A nanobody against a HicA family toxin

The target was an addiction module toxin of the HicA family from a Bacteroidales bacterium. Its site combined a partly hydrophobic helical surface with an acidic loop.

Target sequence: MKFKIKINEDTSFSDIRLELENLRAAPVTEIPLNHLRKIIEFLGASEVPASGSSVRFRHHILDDHPYYHGYFQIHKIHKGGDKDQIKKNDYSRILHPTLITIIELLEK

Starting nanobody, 123 residues: QVQLVESGGGLVQAGGSLRLSCTASGRTDSIGVTAWFRQAPGKERDRVSAIRIEDGSTWYHDSVKGRFTISRDNAKNTVYLQMNSLKPEDTAVYYCAASLANRLKDVSDAQYWGQGTQVTVSS

A model of the two together, with the target as the first chain:
Amino acid sequence: MKFKIKINEDTSFSDIRLELENLRAAPVTEIPLNHLRKIIEFLGASEVPASGSSVRFRHHILDDHPYYHGYFQIHKIHKGGDKDQIKKNDYSRILHPTLITIIELLEK
Amino acid sequence: QVQLVESGGGLVQAGGSLRLSCTASGRTDSIGVTAWFRQAPGKERDRVSAIRIEDGSTWYHDSVKGRFTISRDNAKNTVYLQMNSLKPEDTAVYYCAASLANRLKDVSDAQYWGQGTQVTVSS
Repeated sequence: MKFKIKINEDTSFSDIRLELENLRAAPVTEIPLNHLRKIIEFLGASEVPASGSSVRFRHHILDDHPYYHGYFQIHKIHKGGDKDQIKKNDYSRILHPTLITIIELLEK
Repeated sequence: QVQLVESGGGLVQAGGSLRLSCTASGRTDSIGVTAWFRQAPGKERDRVSAIRIEDGSTWYHDSVKGRFTISRDNAKNTVYLQMNSLKPEDTAVYYCAASLANRLKDVSDAQYWGQGTQVTVSS
């Protein structure tokens, strides 16, 4: 399975929503971390320092959110180099709803 | 929150130059993209130029390429639009806009807008 989305100035939030759903529906157990990074950074989040297997992001639209307080994170599966992965279940339960929330706030 | 204030508009002869400024205040570190839009009478508000804050990459509408330059001064939280070789068809209200994402192509992508500044180019 190839994890590809062309992200450029023509990419819409509808395109991102479609990709997020395609990832949730995909018959895989892991998603490449770098694929998710492209989406996260397109939405305006910045990666920040974290410990261990944590990958942590800052998004200003979340600063006043009562749960996120400006930050979100997920654990990676270390594979080395550019091959780190995210468990599909963690994407679906944690990252997918977080990214949808960010999109909803940006469109508000 | 972010506030945007434009300045630098005015009346200029065709072939002349103007420099627009957009100064941001508030949570300015949240801005992902700043863009200039313009709206001429009877027309929709169209994107003229944009600059992505993270890497400084720029975009220009074909009708302004080679004549307009967008730039930023991070210390002043200010984005500039240098407009050279102005034409009567550049006459419009120019608006500064900011997105908290790394996209600002359409009007609906902006979370914050300035008040607008009039640019009038006479022949």

No experimental measurements were used; all structures and binding outcomes were computational predictions. Numbering ran sequentially along each chain, without an antibody scheme.

In the starting model, the binder's CDR3 lay against target Phe13, Phe42, Leu43, Ile61 and Leu106 and reached the loop from Glu9 to Thr11. CDR1 met target His60 and Asp63, while framework Arg47 and CDR2 Trp59 engaged target Glu9. Each step changed the parent sequence, meaning the best binder so far, and was compared with it.

Step 1. The likely effect of changing aspartate 29 to serine, alanine 101 and arginine 103 to phenylalanine, and aspartate 106 to serine was much weaker predicted binding. In the parent, Ala101 had nestled against target Phe13, Leu43 and Leu106, and Arg103 had hydrogen-bonded to the backbone of target Glu9 and Thr11. A phenylalanine side chain cannot make such bonds, but the variant could not be placed reliably, leaving the cause uncertain.

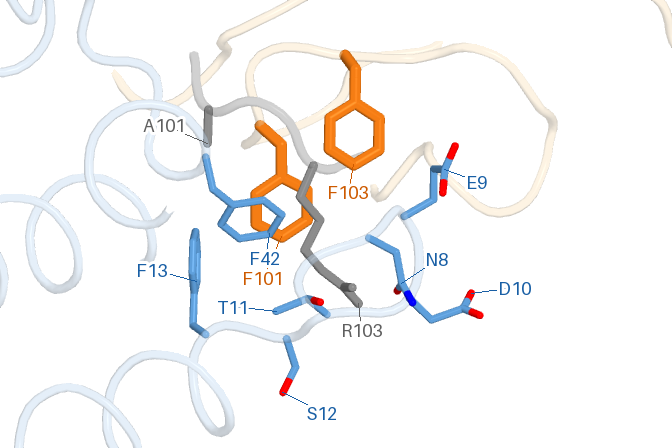
Alanine 101 and arginine 103 to phenylalanine near target Glu9, Phe13 and Phe42, with old side chains gray, new ones orange and target residues blue. Only one of the repeated predictions is pictured each time, with dashes for its possible hydrogen bonds; the text goes by what most predictions agree on, which may be fewer bonds.

Step 2. Changing arginine 27 to lysine rendered the binder more potent in predicted binding. Both side chains formed a salt bridge from CDR1 to target Asp63, so the contacts did not explain the gain. This variant became the parent sequence.

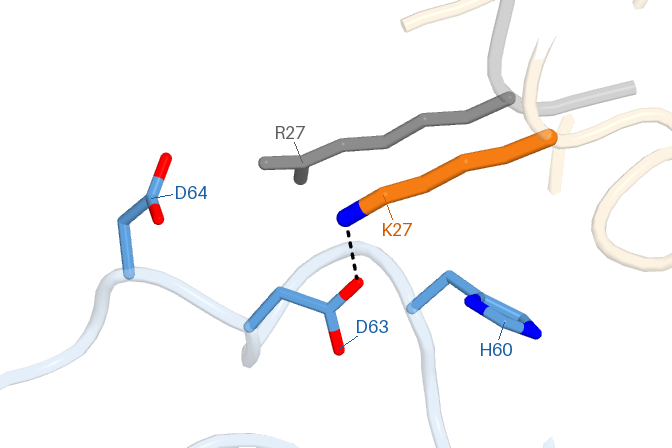
Arginine 27 to lysine beside target His60, Asp63 and Asp64.

Step 3. With aspartate 29 and leucine 100 changed to isoleucine, arginine 103 to lysine and lysine 105 to arginine, predicted binding trailed far behind the parent's. The CDR3 changes conserved chemistry but reshaped side chains that had met target Ile61, Phe42 and the acidic loop. No dependable model emerged to show which mattered.

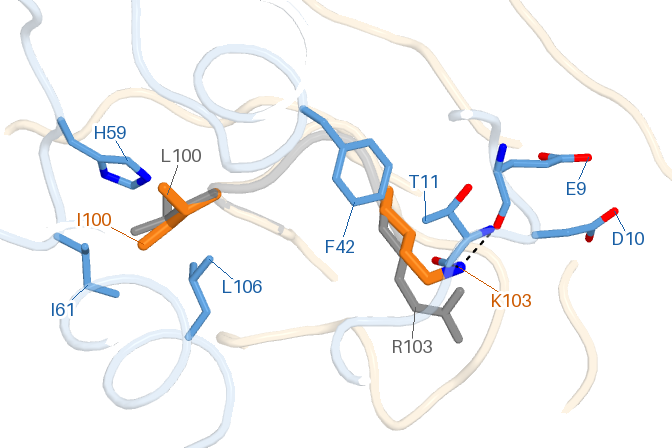
Arginine 103 to lysine and leucine 100 to isoleucine, with target Glu9, Phe42 and Ile61.

Step 4. Given serine 30 to tryptophan, the variant was expected to fall far short of the parent in binding. Like serine, the CDR1 tryptophan rested on target His60, and it added a hydrogen bond there, while binder Arg103 gained contacts with target Asp10 and Thr11. However, binder Lys27 lost its salt bridge to target Asp63, suggesting that the bulky ring disturbed CDR1's fit.

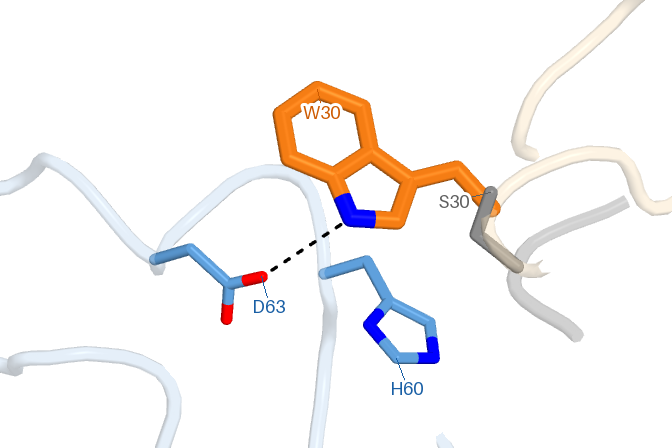
Serine 30 to tryptophan beside target His60 and Asp63.

Step 5. Changing asparagine 102 to glutamine produced tighter computed binding than the parent's. This CDR3 residue kept its packing and backbone-to-backbone hydrogen bond with target Phe42 but lost a bond to the backbone of target Glu41. Neighboring Arg103 gained one to the backbone of target Asp10, so the longer amide may have let CDR3 settle better against the acidic loop. Gln102 was carried forward with Lys27.

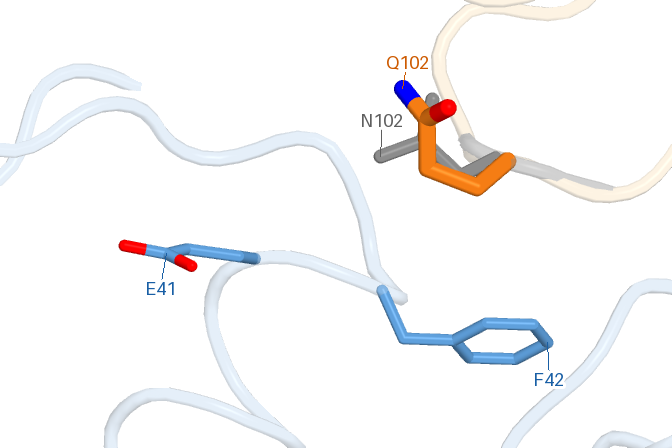
Asparagine 102 to glutamine beside target Glu41 and Phe42.

Step 6. Changing leucine 100 to proline, alanine 101 to glutamine, glutamine 102 to leucine and arginine 103 to phenylalanine was expected to lower affinity sharply. This CDR3 stretch had covered target Ile61, Phe13, Leu43 and Phe42. Proline could have distorted the loop, and polar Gln101 could have suited its hydrophobic surroundings poorly, but the variant's placement was too uncertain to tell.

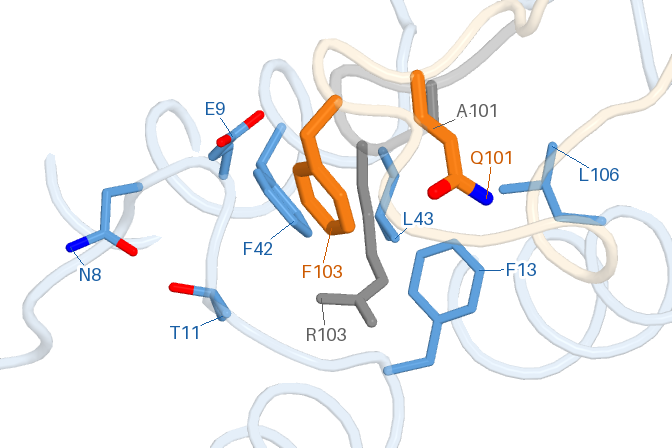
Arginine 103 to phenylalanine and alanine 101 to glutamine, overlaid on the earlier design's pose near target Glu9, Phe13 and Phe42.

Step 7. The likely effect of changing aspartate 29 to serine, serine 99 to glycine, and glutamines 102 and 111 to asparagine was far weaker computed binding. In the parent, Asp29 had hydrogen-bonded to target His60, and Gln111 to the backbone of target Leu106. Shorter side chains may have fallen out of reach and glycine may have loosened CDR3, though no trustworthy complex was obtained.

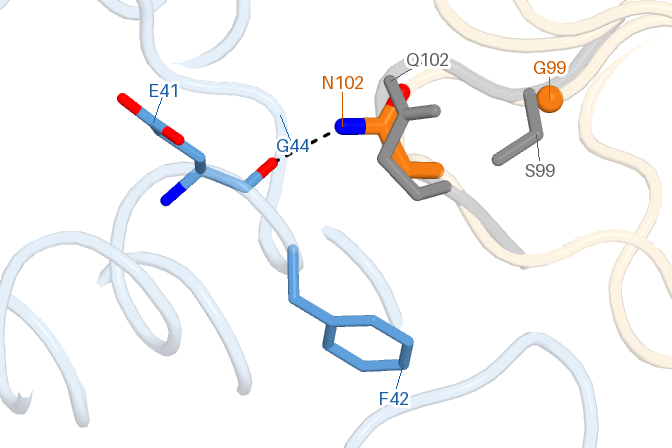
Glutamine 102 to asparagine and serine 99 to glycine near target Glu41, Phe42 and Gly44.

Step 8. Changing valine 107 to alanine left the binder about as potent in predicted binding. Neither side chain at this CDR3 position made lasting contact with the target, consistent with the neutral result. The parent kept valine.

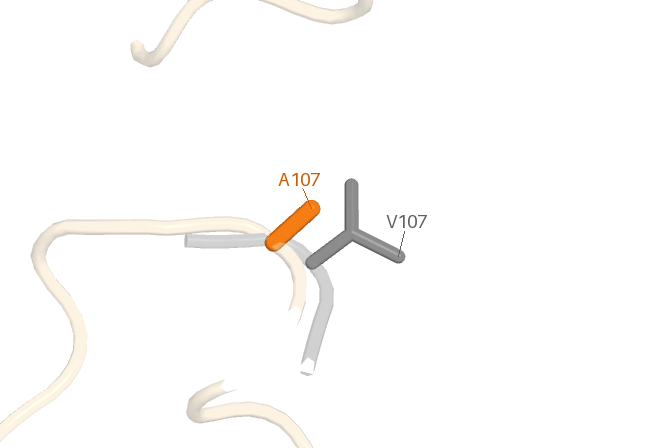
Valine 107 to alanine, with no target residue near enough to draw.

Step 9. With lysine 27 changed to arginine, alanine 101 to phenylalanine, glutamine 102 to asparagine and serine 108 to aspartate, modelled binding lagged far behind the parent's. Binder Phe101 reached target Phe42 and Leu106 as well as Phe13 and Leu43, and Asn102 regained its bond to the target Glu41 backbone. Broader contact was therefore not enough. Two earlier favorable changes were also reversed, so the ring could not be blamed alone.

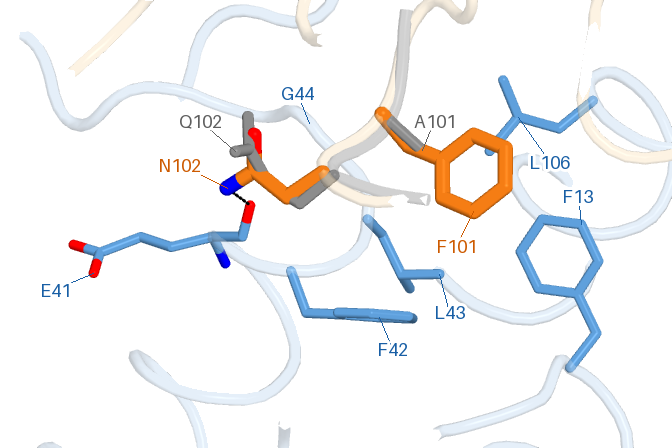
Alanine 101 to phenylalanine and glutamine 102 to asparagine among target Phe13, Glu41, Phe42 and Leu43.

Step 10. Given serine 30 to alanine, tryptophan 59 to tyrosine, leucine 100 to glycine and serine 108 to arginine, the variant was expected to bind far less well than the parent. Glycine removed the side chain that had leaned on target Ile61, a plausible cost, but without a credible binding arrangement the contributions remained unresolved.

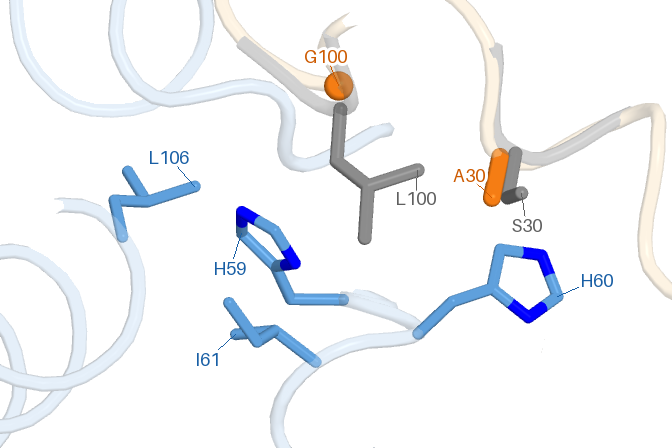
Leucine 100 to glycine and serine 30 to alanine near target His60 and Ile61.

Step 11. Changing lysine 27 to arginine, aspartate 29 to asparagine, serine 30 to threonine and arginine 103 to lysine produced much looser computed binding. Binder position 29 lost its hydrogen bond to target His60. Binder Lys103 still bonded to the backbone of target Glu9 and Thr11 but missed Asp10, perhaps because lysine lacks arginine's broad spread of donors. These losses and the reversal at position 27 may all have contributed.

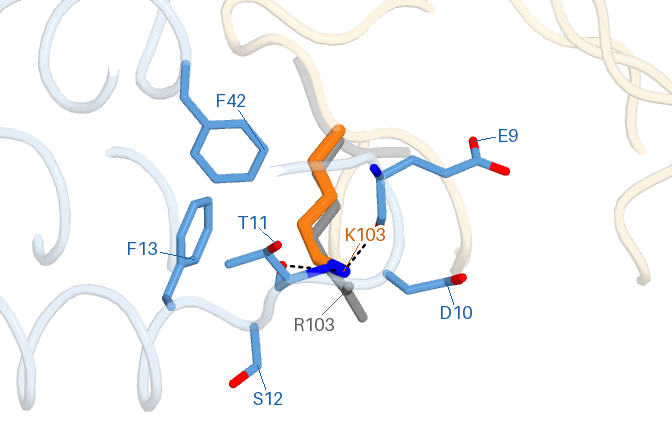
Arginine 103 to lysine beside target Glu9, Asp10, Thr11 and Phe42.

Step 12. Changing serine 30 to aspartate was expected to lower affinity greatly. The new side chain stayed against target His60 and added a hydrogen bond, but brought negative charge close to target Asp63. Repulsion probably outweighed the bond.

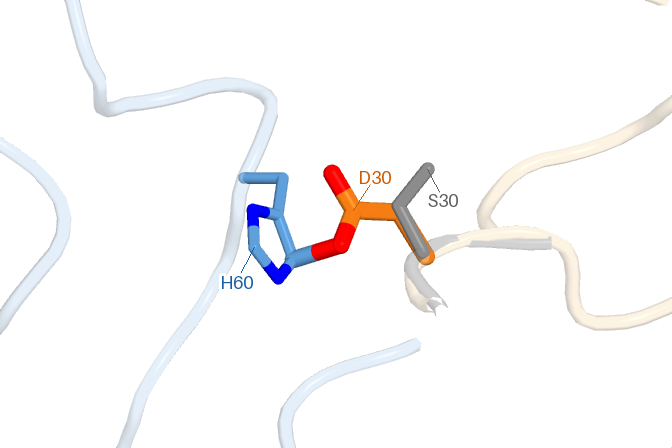
Serine 30 to aspartate beside target His60.

Step 13. The likely effect of changing lysine 27 to serine, leucine 100 to isoleucine, alanine 101 to leucine and serine 108 to glutamine was a steep drop in predicted binding. Serine could not preserve the salt bridge to target Asp63, and Leu101 may have crowded target Phe13 and Leu43. The modelled complex was too doubtful to confirm either cause.

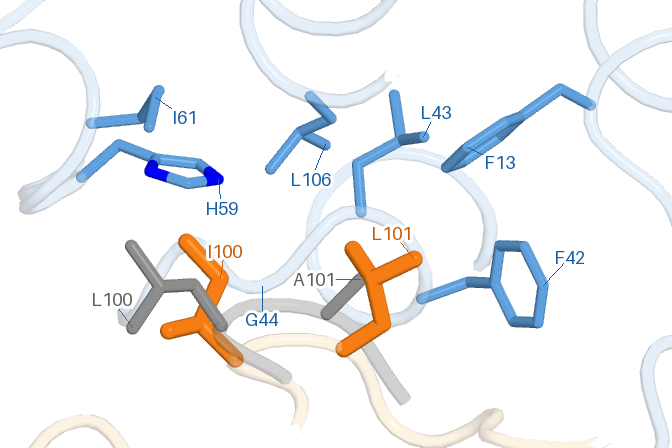
Alanine 101 to leucine and leucine 100 to isoleucine near target Phe13, Leu43 and Ile61.

Step 14. Changing aspartate 29 to serine, serine 30 to alanine, leucine 100 to lysine and arginine 103 to glycine rendered the binder far less potent in predicted binding. Its position on the target was unclear. Introducing charge where leucine had met target Ile61 and removing the arginine that had held the acidic loop were both plausible penalties.

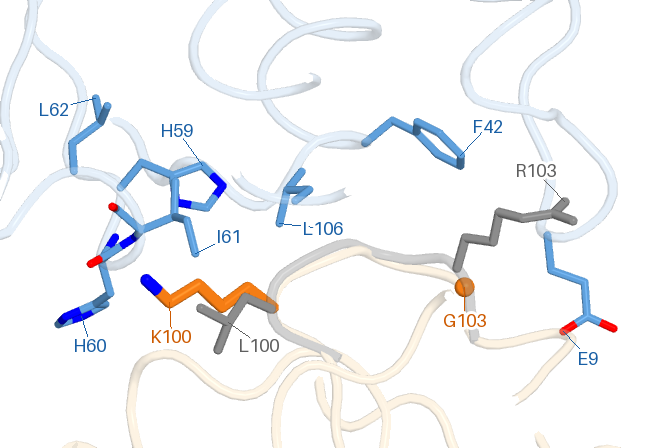
Arginine 103 to glycine and leucine 100 to lysine, overlaid on the earlier design's pose near target Glu9, Phe42 and Ile61.

Step 15. Predicted binding by the leucine 100 to glutamine variant trailed that of the parent. Glutamine still lay against target Ile61 and added a hydrogen bond to its backbone. This isolated change suggested that hydrophobic contact was worth more here than a bond from an amide that first had to shed water.

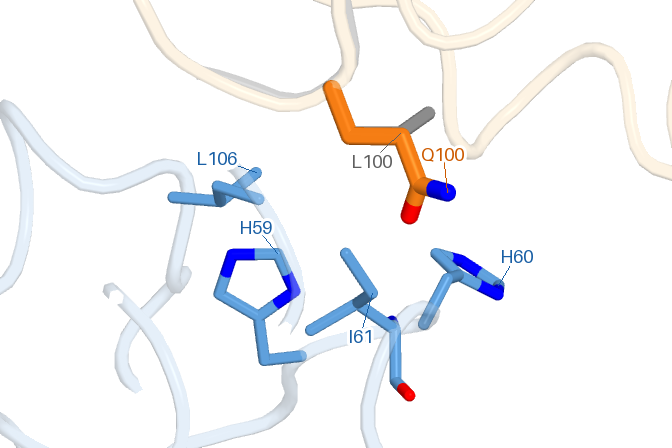
Leucine 100 to glutamine beside target His59, His60, Ile61 and Leu106.

Step 16. Given lysine 27 and serine 30 to glutamine, with leucine 100 and alanine 101 to isoleucine, the variant was expected to fall far below the parent in binding. The charge that had paired with target Asp63 was gone, and beta-branched side chains may have fitted the hydrophobic patch poorly. No convincing bound structure was available to check this.

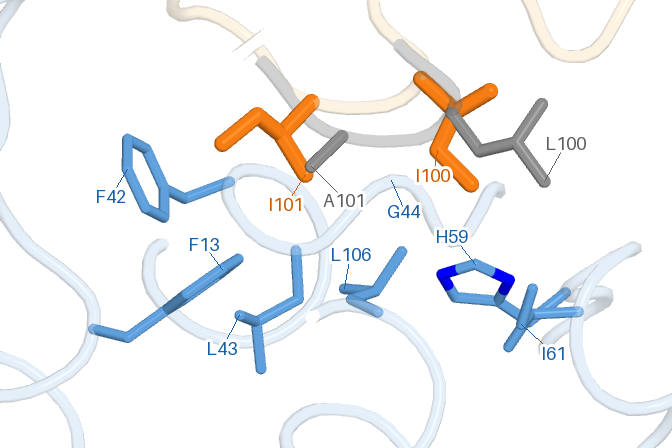
Alanine 101 and leucine 100 to isoleucine near target Phe13, Leu43 and Ile61.

Step 17. Changing aspartate 29 to threonine, serine 30 to alanine, alanine 101 to tryptophan and arginine 103 to serine produced far looser computed binding. Tryptophan may have been too large for alanine's space by target Phe13 and Leu43, and serine too short to span the acidic loop, although the new contacts could not be established.

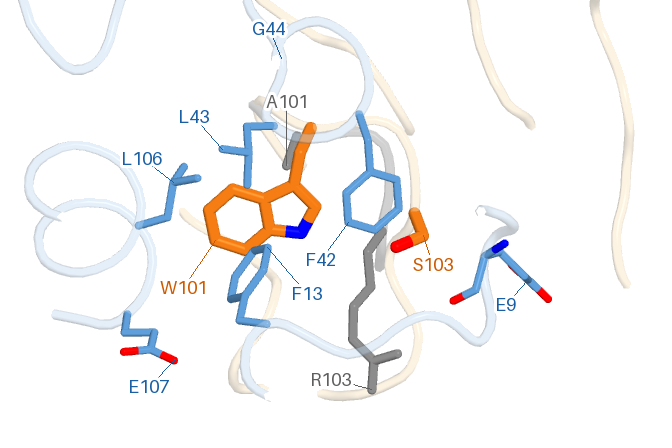
Alanine 101 to tryptophan and arginine 103 to serine, overlaid on the earlier design's pose near target Glu9, Phe13 and Leu43.

Step 18. Changing glycine 32 to leucine, glutamate 54 to serine, serine 57 to threonine and lysine 105 to arginine was expected to raise affinity. In CDR1, Leu32 reached target Gly44, where glycine had made no stable contact, and in CDR3, Arg105 preserved the salt bridge to target Asp10. CDR2 positions 54 and 57 had no persistent target contact before or after, but binder Trp59 regained packing and a hydrogen bond with target Glu9. The added packing may have helped, though no change was isolated. All four were kept.

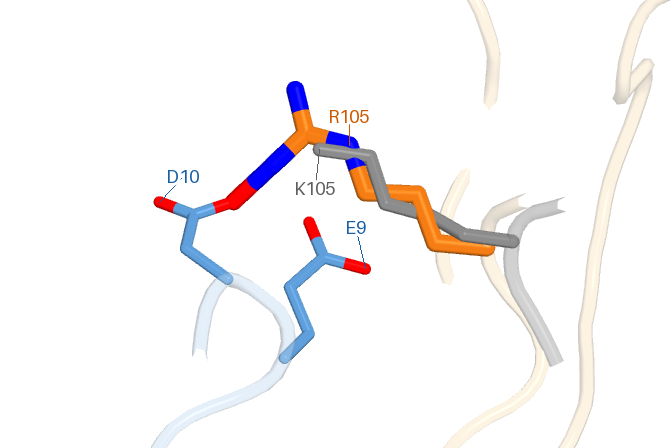
Lysine 105 to arginine beside target Glu9 and Asp10.

The step 18 variant was the best overall and was predicted to bind far better than the start. It differed by Lys27, Leu32, Ser54, Thr57, Gln102 and Arg105, and its interface was modelled with confidence.

Final sequence: QVQLVESGGGLVQAGGSLRLSCTASGKTDSILVTAWFRQAPGKERDRVSAIRISDGTTWYHDSVKGRFTISRDNAKNTVYLQMNSLKPEDTAVYYCAASLAQRLRDVSDAQYWGQGTQVTVSS

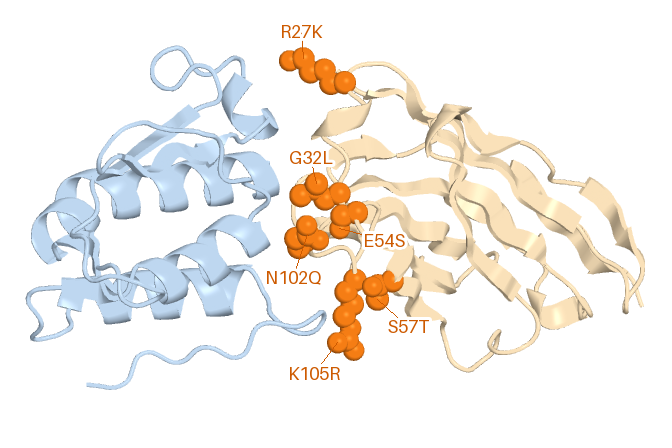
The final complex, with the target pale blue, the binder pale orange and side chains differing from the start as orange spheres.

The predictions favored a CDR3 with hydrophobic Leu100 against target Ile61, small Ala101 among target Phe13, Leu43 and Leu106, Gln102 on target Phe42, and Arg103 bonding along the acidic loop's backbone. Every variant replacing Ala101 or Arg103 fared much worse, although always alongside other changes. Around this core, the favored design met target acids with positive charge: Lys27 for Asp63, Arg47 for Glu9 and Arg105 for Asp10. Small, neutral Ser30 suited target His60, while binder Leu32, Trp59 and Gln111 supplied contacts to target Gly44, Glu9 and Leu106, respectively. The clearest things to avoid were a bulky ring or negative charge at binder position 30 and a polar replacement at position 100, each of which added a hydrogen bond yet weakened predicted binding.